# Side chain by side chain: a nanobody against a phage repressor

Our target was a phage repressor protein from Halobacteria, possibly a single domain of it: MRPTPGWMTMTDLVILEFLNDYNLELAPKPLYRNLNRHGHDIGYSTVRGRLPELAEKGLLVKDSDGYYQLSDLGREYLTGDIDADELEDA

Our starting binder was this nanobody: QLQLVESGGGLVQAGGSLRLSCTASGSAYNMGWFRQGPGKEREFVAVILAKRGRTYYVDSVKGRFTISRDNAKNTLYLQMNSLKSEDTAVYYCAAGTPASPGRWYWGKGTRVTVSS

This is the structural model for those sequences.
């Protein structure tokens, strides 16, 4: 399991890895549907609730049409260039 | 607990420059700038990480904005160059703290208006 900062949920990590693995930008509902198509049993309200949190932490970028994709910070966290403790609020 | 006070906003012509400041009144760890344009949701602009001082920016401001921090003054800066009308927004300072992991503390914001 990838080390995570204390505030990050398992759902957050699944979302980040999914967007990265497929180099995607998706709105919340298509993201939810595709996560479930790929075997991640996560509810829509959970996915929709976590996306703004990840964007607020700078790990995702939301465009004017409501699509989310990884930021450069998000990609560097997933590659291991950024330690999990660098993303802690402490 | 942690209080953040932004300053430096104002009216500026497109192509101009402006520097925002944010003074923290307590222990601040990672710090960043967000902005909220008219009729829009608050969006990420830039962050500076406390441990190694790495900086990250939203693509739309790369090469134009520079985030920096003076730990001795407990102050965060955002240097904004080559300003565009789409940069018009209320800019918010944000900071994390060990007392509330996973939660940003927010300033009141400072208004930046870029006119053509």
């Amino acid at each position: 399991m990838r080390p995570t900062p204390g505030w990050m949920t398992m759902t957050d990590l699944v979302i980040l890895e999914f967007l990265n693995d497929y180099n995607l930008e998706l709105a919340p509902k298509p993201l939810y549907r595709n996560l479930n198509r790929h075997g991640h049993d996560i509810g829509y309200s959970t996915v929709r609730g976590r996306l703004p949190e990840l964007a607020e932490k700078g790990l995702l970028v939301k465009d004017s049409d409501g699509y989310y994709q990884l930021s450069d910070l998000g990609r560097e966290y997933l590659t291991g260039d950024i330690d999990a403790d660098e993303l802690e609020d402490a | 607990q942690l209080q953040l006070v932004e300053s430096g906003g104002g009216l500026v012509q497109a192509g101009g420059s402006l520097r925002l400041s944010c003074t923290a009144s307590g222990s601040a760890y990672n710090m960043g700038w967000f902005r909220q344009g008219p009729g829009k949701e608050r969006e990420f602009v830039a962050v500076i990480l406390a441990k190694r001082g790495r900086t990250y920016y939203v693509d739309s401001v790369k090469g134009r904005f520079t985030i920096s921090r003076d730990n001795a003054k407990n102050t965060l800066y955002l240097q904004m160059n080559s300003l565009k009308s789409e940069d018009t927004a209320v800019y918010y300072c944000a900071a994390g703290t060990p007392a509330s992991p996973g939660r940003w503390y927010w300033g009141k914001g400072t208004r930046v208006t870029v006119s053509s």

The site was strongly acidic. Along the target's C-terminal stretch, Asp83, Asp85 and Glu86 formed salt bridges with a basic cluster on the binder, made up of Lys51, Arg52 and Arg54. A target helix bearing Asp72, Leu73 and Glu76 supported binder Tyr56, while target Glu56, Lys57 and Gly58 met a group of binder aromatics, including Trp104. Numbering ran sequentially along each chain, without an antibody scheme.

All the structures and binding effects came from computation rather than experiment. Each variant was compared with the parent sequence, meaning the best design up to that point.

## Y56D

We began with Y56D, which gave a poorer predicted binder. Binder Tyr56 had rested against target Asp72, Leu73 and Glu76 and hydrogen-bonded to Glu76. With aspartate, the nanobody could not be placed reliably. The swap probably cost useful packing while bringing a negative charge toward an acidic helix, and the starting design remained the parent sequence.

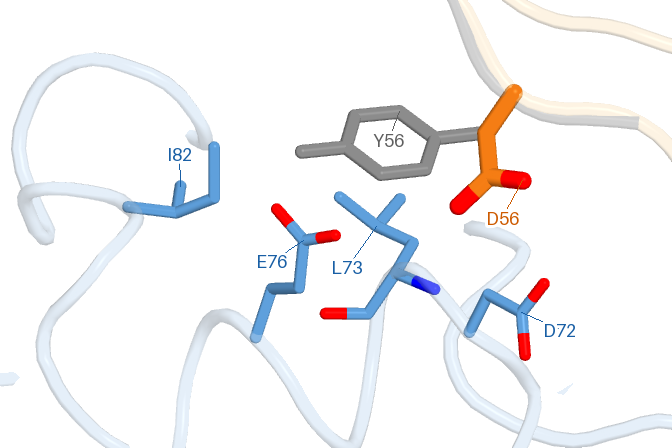
Y56D laid onto the parent's pose, with the old side chain gray, the new one orange, and target Asp72, Leu73, Glu76 and Ile82 blue. Dashes in these pictures mark polar contacts in a single prediction; the text follows the consensus of the predictions, so the two can differ.

## N30R

With N30R, predicted affinity was lower. Binder Asn30 had hydrogen-bonded to the backbone of target Glu86 and Glu88, and the arginine variant had no dependable binding mode. A positive charge might seem attractive here, but backbone hydrogen bonds demand precise geometry, which the short amide probably supplied better. Asn30 stayed.

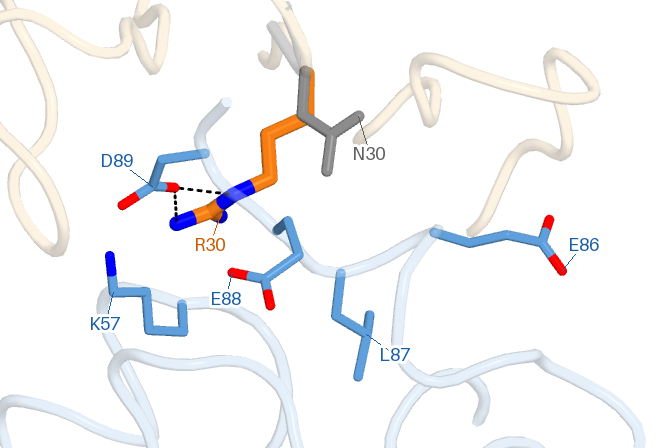
N30R beside target Lys57, Glu86, Leu87, Glu88 and Asp89.

## L49I

The L49I swap was predicted to destabilize the complex. Binder Leu49 had only grazed target Leu73, Ile82 and Glu86, yet isoleucine left the docking uncertain. Such light contacts did not explain the result, although branching nearer the backbone may have been hard to accommodate. Leucine was kept.

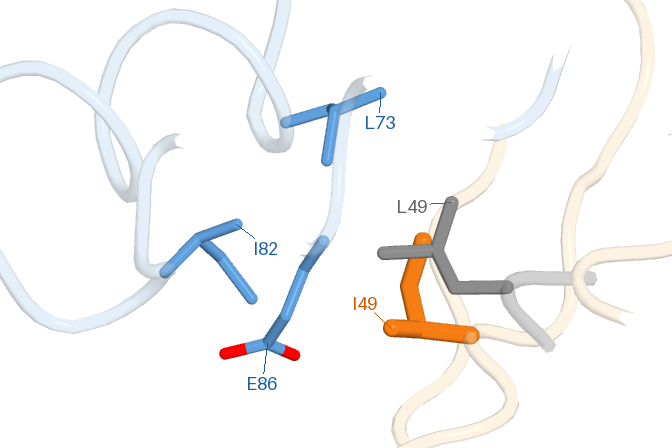
L49I with target Leu73, Ile82 and Glu86.

## P101L

P101L produced a better predicted binder and became the parent sequence. Binder Pro101 had brushed target Asp89, and leucine made similarly faint contact with target Trp7.

More happened elsewhere. Binder Asn30 now packed against target Ala90, and binder Leu49 against target Ile82. Binder Arg52 traded its salt bridge with target Asp83 for a hydrogen bond to the backbone of target Asp81, while binder Tyr29 lost its packing on target Glu88 and Ala90. The benefit may therefore have been indirect, with the loop settling differently once proline no longer constrained it.

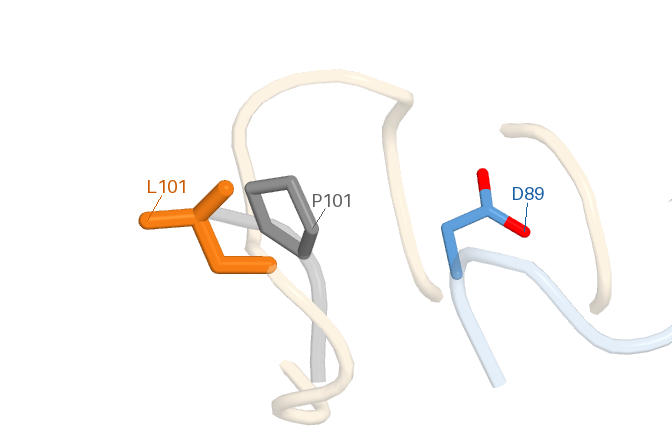
P101L near target Asp89.

## L49V

Predicted affinity was far lower after L49V. In the parent sequence, binder Leu49 lay against target Ile82; with valine, no trustworthy arrangement emerged. Valine and isoleucine both branch at the beta carbon, and valine is also shorter, so leucine's shape and reach both seemed to matter. The swap was dropped.

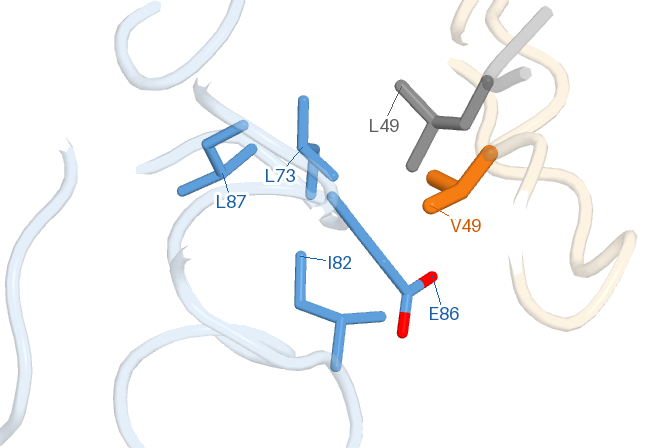
L49V among target Leu73, Ile82, Glu86 and Leu87.

## G96N

G96N made a far poorer predicted binder. Binder Gly96 had been in marginal contact with target Asp89, and the asparagine variant could not be docked with confidence. Glycine fits tight spaces and permits unusual backbone angles, and either property could have mattered here. It stayed in place.

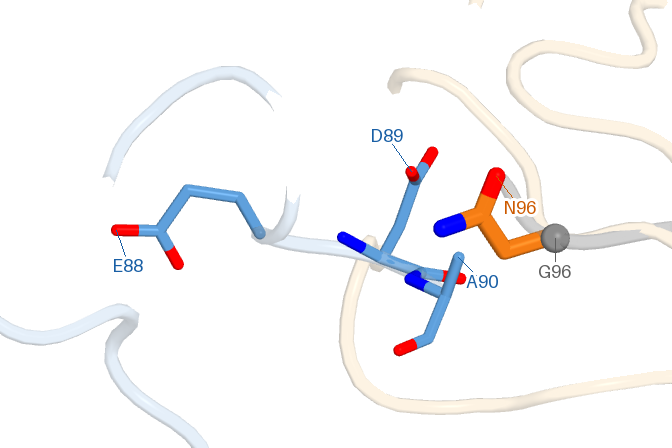
G96N laid onto the parent's pose, with target Glu88, Asp89 and Ala90.

## Y29W

Y29W was predicted to destabilize the complex severely. Binder Tyr29 had leaned on target Asp89, whereas the tryptophan variant found no convincing pose. The broad, rigid indole may have fitted badly, and it offered no charge to complement the carboxylate. The parent sequence was unchanged.

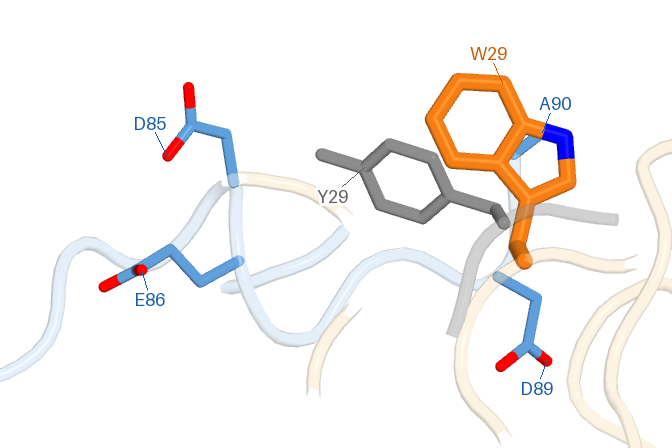
Y29W with target Asp85, Glu86, Asp89 and Ala90.

## Y29R

With Y29R, predicted affinity was far higher. Like tyrosine, binder Arg29 packed against target Asp89, but it also formed a salt bridge with it. Binder Pro98 gained packing on that same aspartate, while contacts lapsed between binder Asn30 and target Ala90, and between binder Arg54 and target Ile82.

Arginine probably suited this spot because its flexible chain preserved the packing while its charged tip paired with the acid. Y29R joined P101L in the parent sequence.

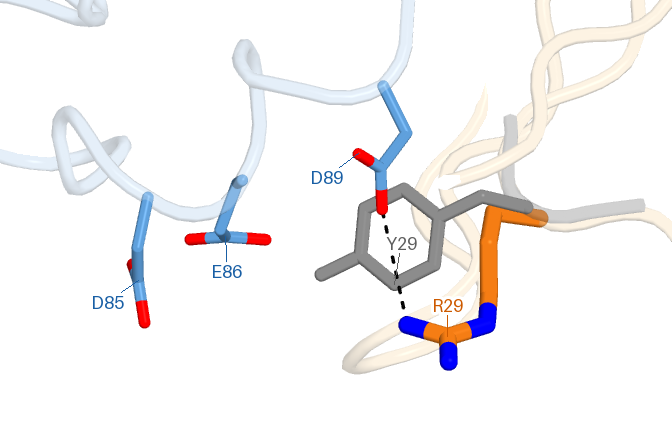
Y29R with target Asp85, Glu86 and Asp89.

## P98N

P98N yielded a much poorer predicted binder. Binder Pro98 had sat against target Asp89, which asparagine scarcely reached. A new backbone hydrogen bond between binder Gly102 and target Glu88 did not compensate. This proline probably contributed both a packing surface and a useful loop shape, and it was retained.

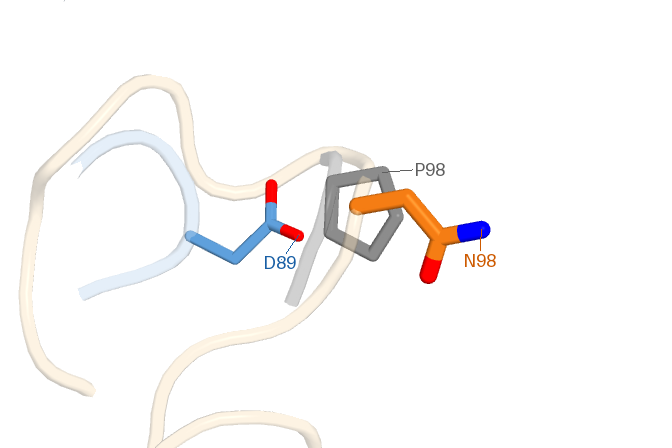
P98N beside target Asp89.

## W104V

W104V sharply lowered predicted affinity. Binder Trp104 had hydrogen-bonded to the backbone of target Glu56 and packed against target Glu56 and Ala90. Valine lay against target Lys57 instead. Binder Asn30 regained contact with target Ala90, but binder Pro98 lost its packing on target Asp89. A small side chain with no hydrogen-bond donor apparently could not replace the indole, and tryptophan stayed.

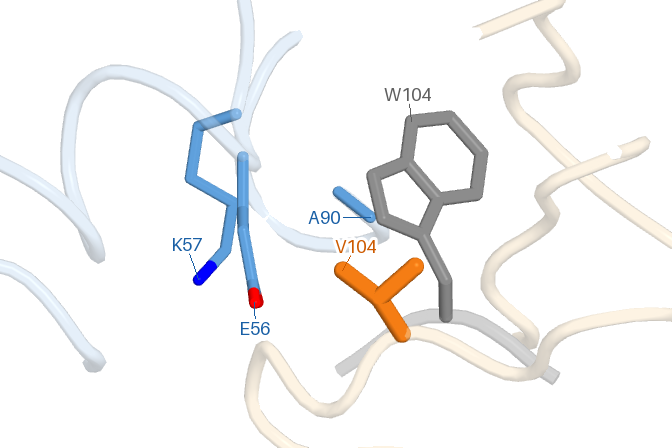
W104V with target Glu56, Lys57 and Ala90.

## Y56F

Y56F was predicted to stabilize the complex. Removing the hydroxyl cost the hydrogen bond to target Glu76, but the ring still covered target Asp72, Leu73, Glu76 and Ile82, and binder Arg54 recovered its packing on target Ile82.

Taken with Y56D, this suggested that the ring was the valuable part. A hydroxyl must shed water to enter an interface, and its hydrogen bond may not have repaid that cost. Y56F was carried forward with Y29R and P101L.

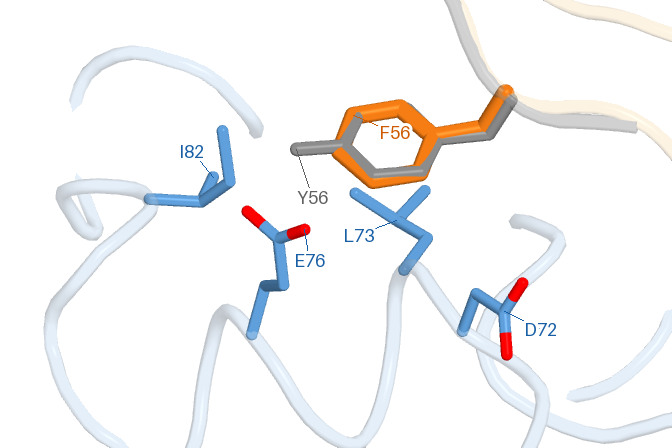
Y56F against target Asp72, Leu73, Glu76 and Ile82.

## W104R

The W104R variant was a far poorer predicted binder and was set aside. Arginine kept tryptophan's hydrogen bond to the target Glu56 backbone and its contact with target Ala90. However, its packing shifted from target Glu56 to Lys57, bringing positive charges together, and binder Pro98 slipped off target Asp89. The hydrogen bond alone was evidently insufficient, and local repulsion probably added to the loss.

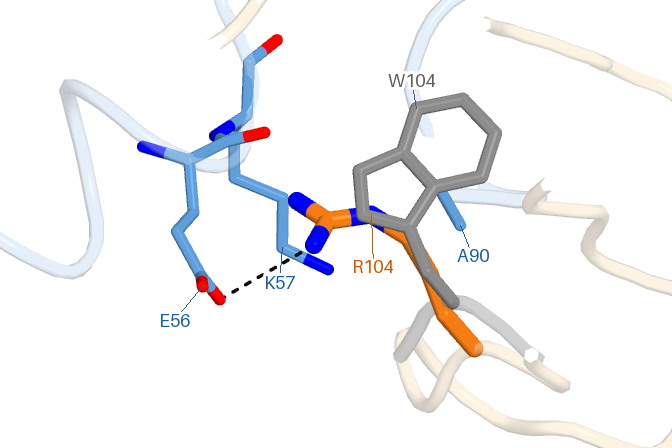
W104R near target Glu56, Lys57 and Ala90.

## R54G

R54G was predicted to destabilize the complex greatly. In the parent sequence, binder Arg54 formed a salt bridge with target Glu76 and rested on target Ile82. Glycine made no lasting contact, and new packing between binder Val58 and target Val61 did not make up for it. Arginine, which was kept, seemed to serve through both its charge and its hydrocarbon stem.

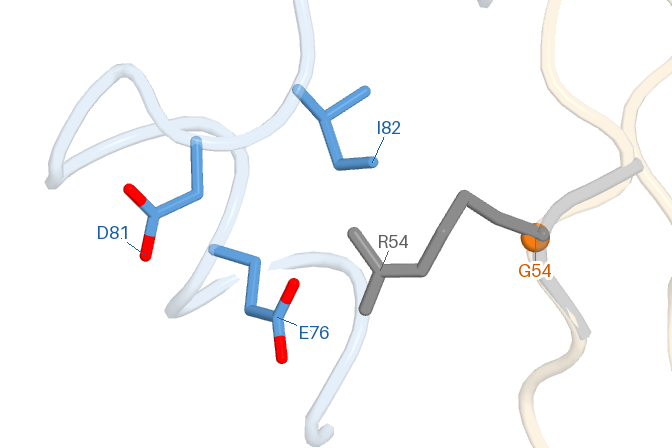
R54G with target Glu76, Asp81 and Ile82.

## W104Y

For W104Y, predicted affinity was much lower. Tyrosine still packed against target Glu56, but lacked tryptophan's hydrogen bond to that residue's backbone and its contact with target Ala90. Aromatic character alone did not appear to be enough; the indole's span and the placement of its NH probably mattered. The parent sequence stood.

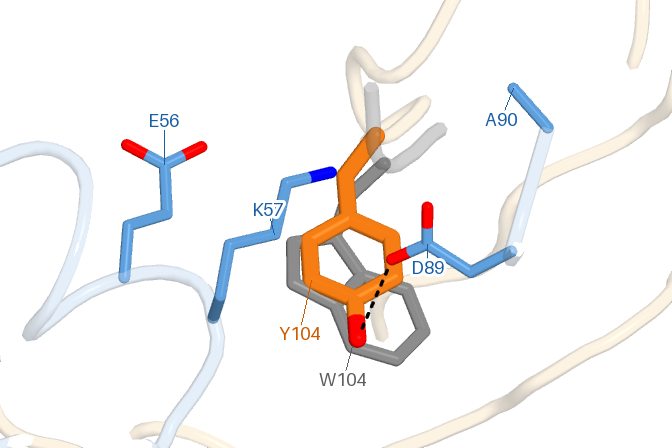
W104Y among target Glu56, Lys57, Asp89 and Ala90.

## W104D

W104D gave a far poorer predicted binder and was discarded. Where binder Trp104 had spanned target Glu56 and Ala90, aspartate left no reliable complex to inspect. It removed both the ring and the donor, and its charge may have repelled target Glu56.

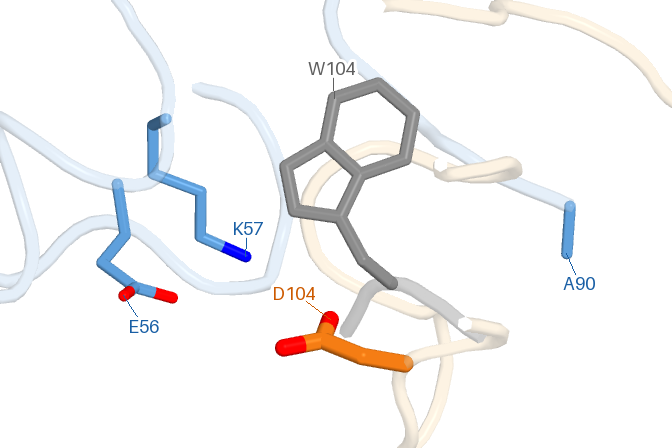
W104D beside target Glu56, Lys57 and Ala90.

## G102F

The G102F swap was predicted to be strongly destabilizing. Binder Gly102 had used its backbone to hydrogen-bond with target Lys57, and with phenylalanine the binding mode became uncertain. A bulky ring plausibly crowded this close approach or distorted the loop. Glycine remained.

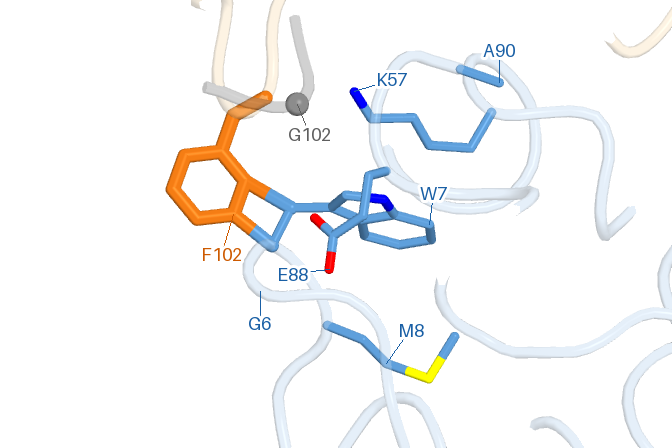
G102F with target Gly6, Trp7, Met8, Lys57, Glu88 and Ala90.

## R52M

Predicted affinity fell steeply with R52M. Binder Arg52 had hydrogen-bonded to the backbone of target Asp81 and formed a salt bridge with target Glu86, which methionine merely skimmed. Binder Gly102 gained a backbone hydrogen bond to target Glu88, while binder Pro98 lost its packing on target Asp89. Methionine is also long and flexible, so the missing guanidinium group was the likely cause. Arg52 was retained.

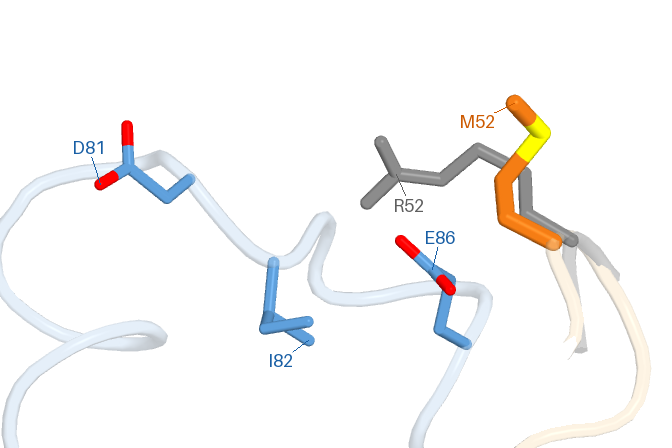
R52M near target Asp81, Ile82 and Glu86.

## G96I

G96I resulted in a much poorer predicted binder. Binder Gly96 had only lightly touched target Asp89 and Ala90, but isoleucine left the nanobody without a credible placement. Polar and hydrophobic replacements had now fared alike, pointing to limited space or backbone geometry. The swap was not kept.

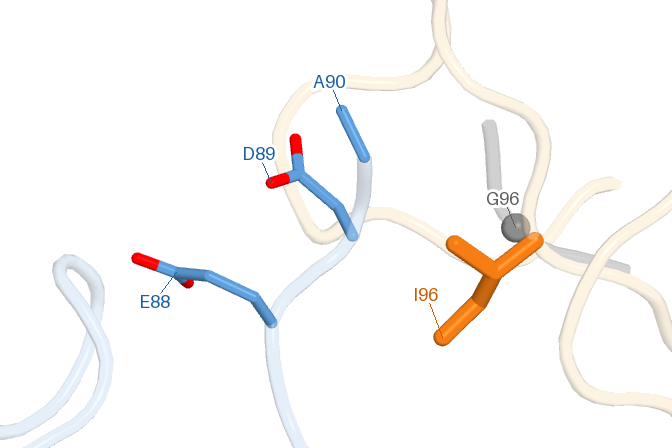
G96I beside target Glu88, Asp89 and Ala90.

## W104I

W104I was predicted to destabilize the complex substantially and was rejected. Isoleucine preserved packing on target Glu56, but lost tryptophan's hydrogen bond to that backbone and its reach to target Ala90. Binder Pro98 also ceased to pack on target Asp89. Hydrophobicity alone seemed a poor substitute for the indole.

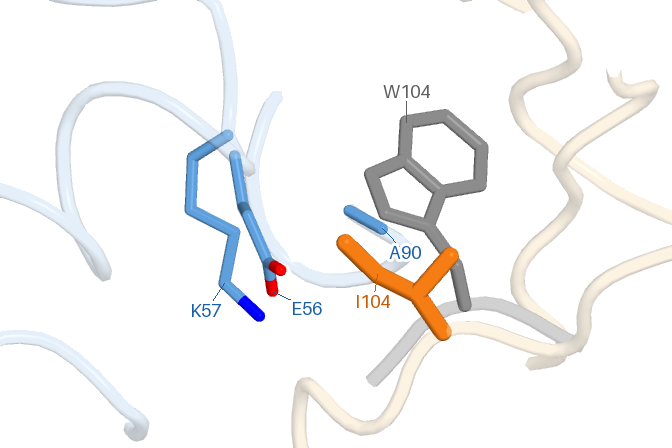
W104I with target Glu56, Lys57 and Ala90.

## Y29R, Y56F and P101L together

The best design carried Y29R, Y56F and P101L. It was a far better predicted binder than the start, with a confidently modelled interface.

Its sequence was: QLQLVESGGGLVQAGGSLRLSCTASGSARNMGWFRQGPGKEREFVAVILAKRGRTFYVDSVKGRFTISRDNAKNTLYLQMNSLKSEDTAVYYCAAGTPASLGRWYWGKGTRVTVSS

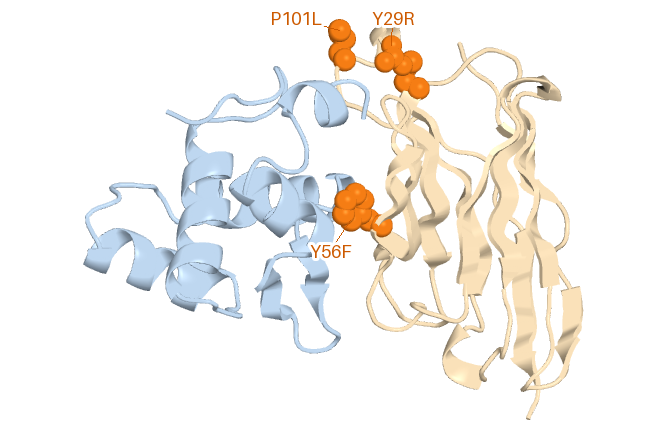
The whole final complex, with the target pale blue, the binder pale orange, and the side chains changed by Y29R, Y56F and P101L as orange spheres.

So what did this target want? The predictions favored positive side chains placed where they could reach particular acids: binder Arg29 at target Asp89, binder Arg52 at target Glu86, and binder Arg54 at target Glu76. They disfavored arginine at binder position 30, where a short amide bonded to the target backbone, and at 104, beside target Lys57.

They also favored specific packing shapes. Binder position 56 did best with a plain phenyl ring against the helix around target Leu73, and position 49 with leucine against target Ile82. At binder position 104, tryptophan combined broad packing with a hydrogen bond to the target Glu56 backbone, and it outperformed every replacement tried.

In the loop leading to that tryptophan, the predictions favored keeping binder Gly96, Pro98 and Gly102, with leucine in place of proline at 101. The binder changes they argued against were side chains on those glycines, beta branching at 49, tryptophan at 29, removal of the arginines at 52 and 54, and aspartate in place of the rings at 56 and 104.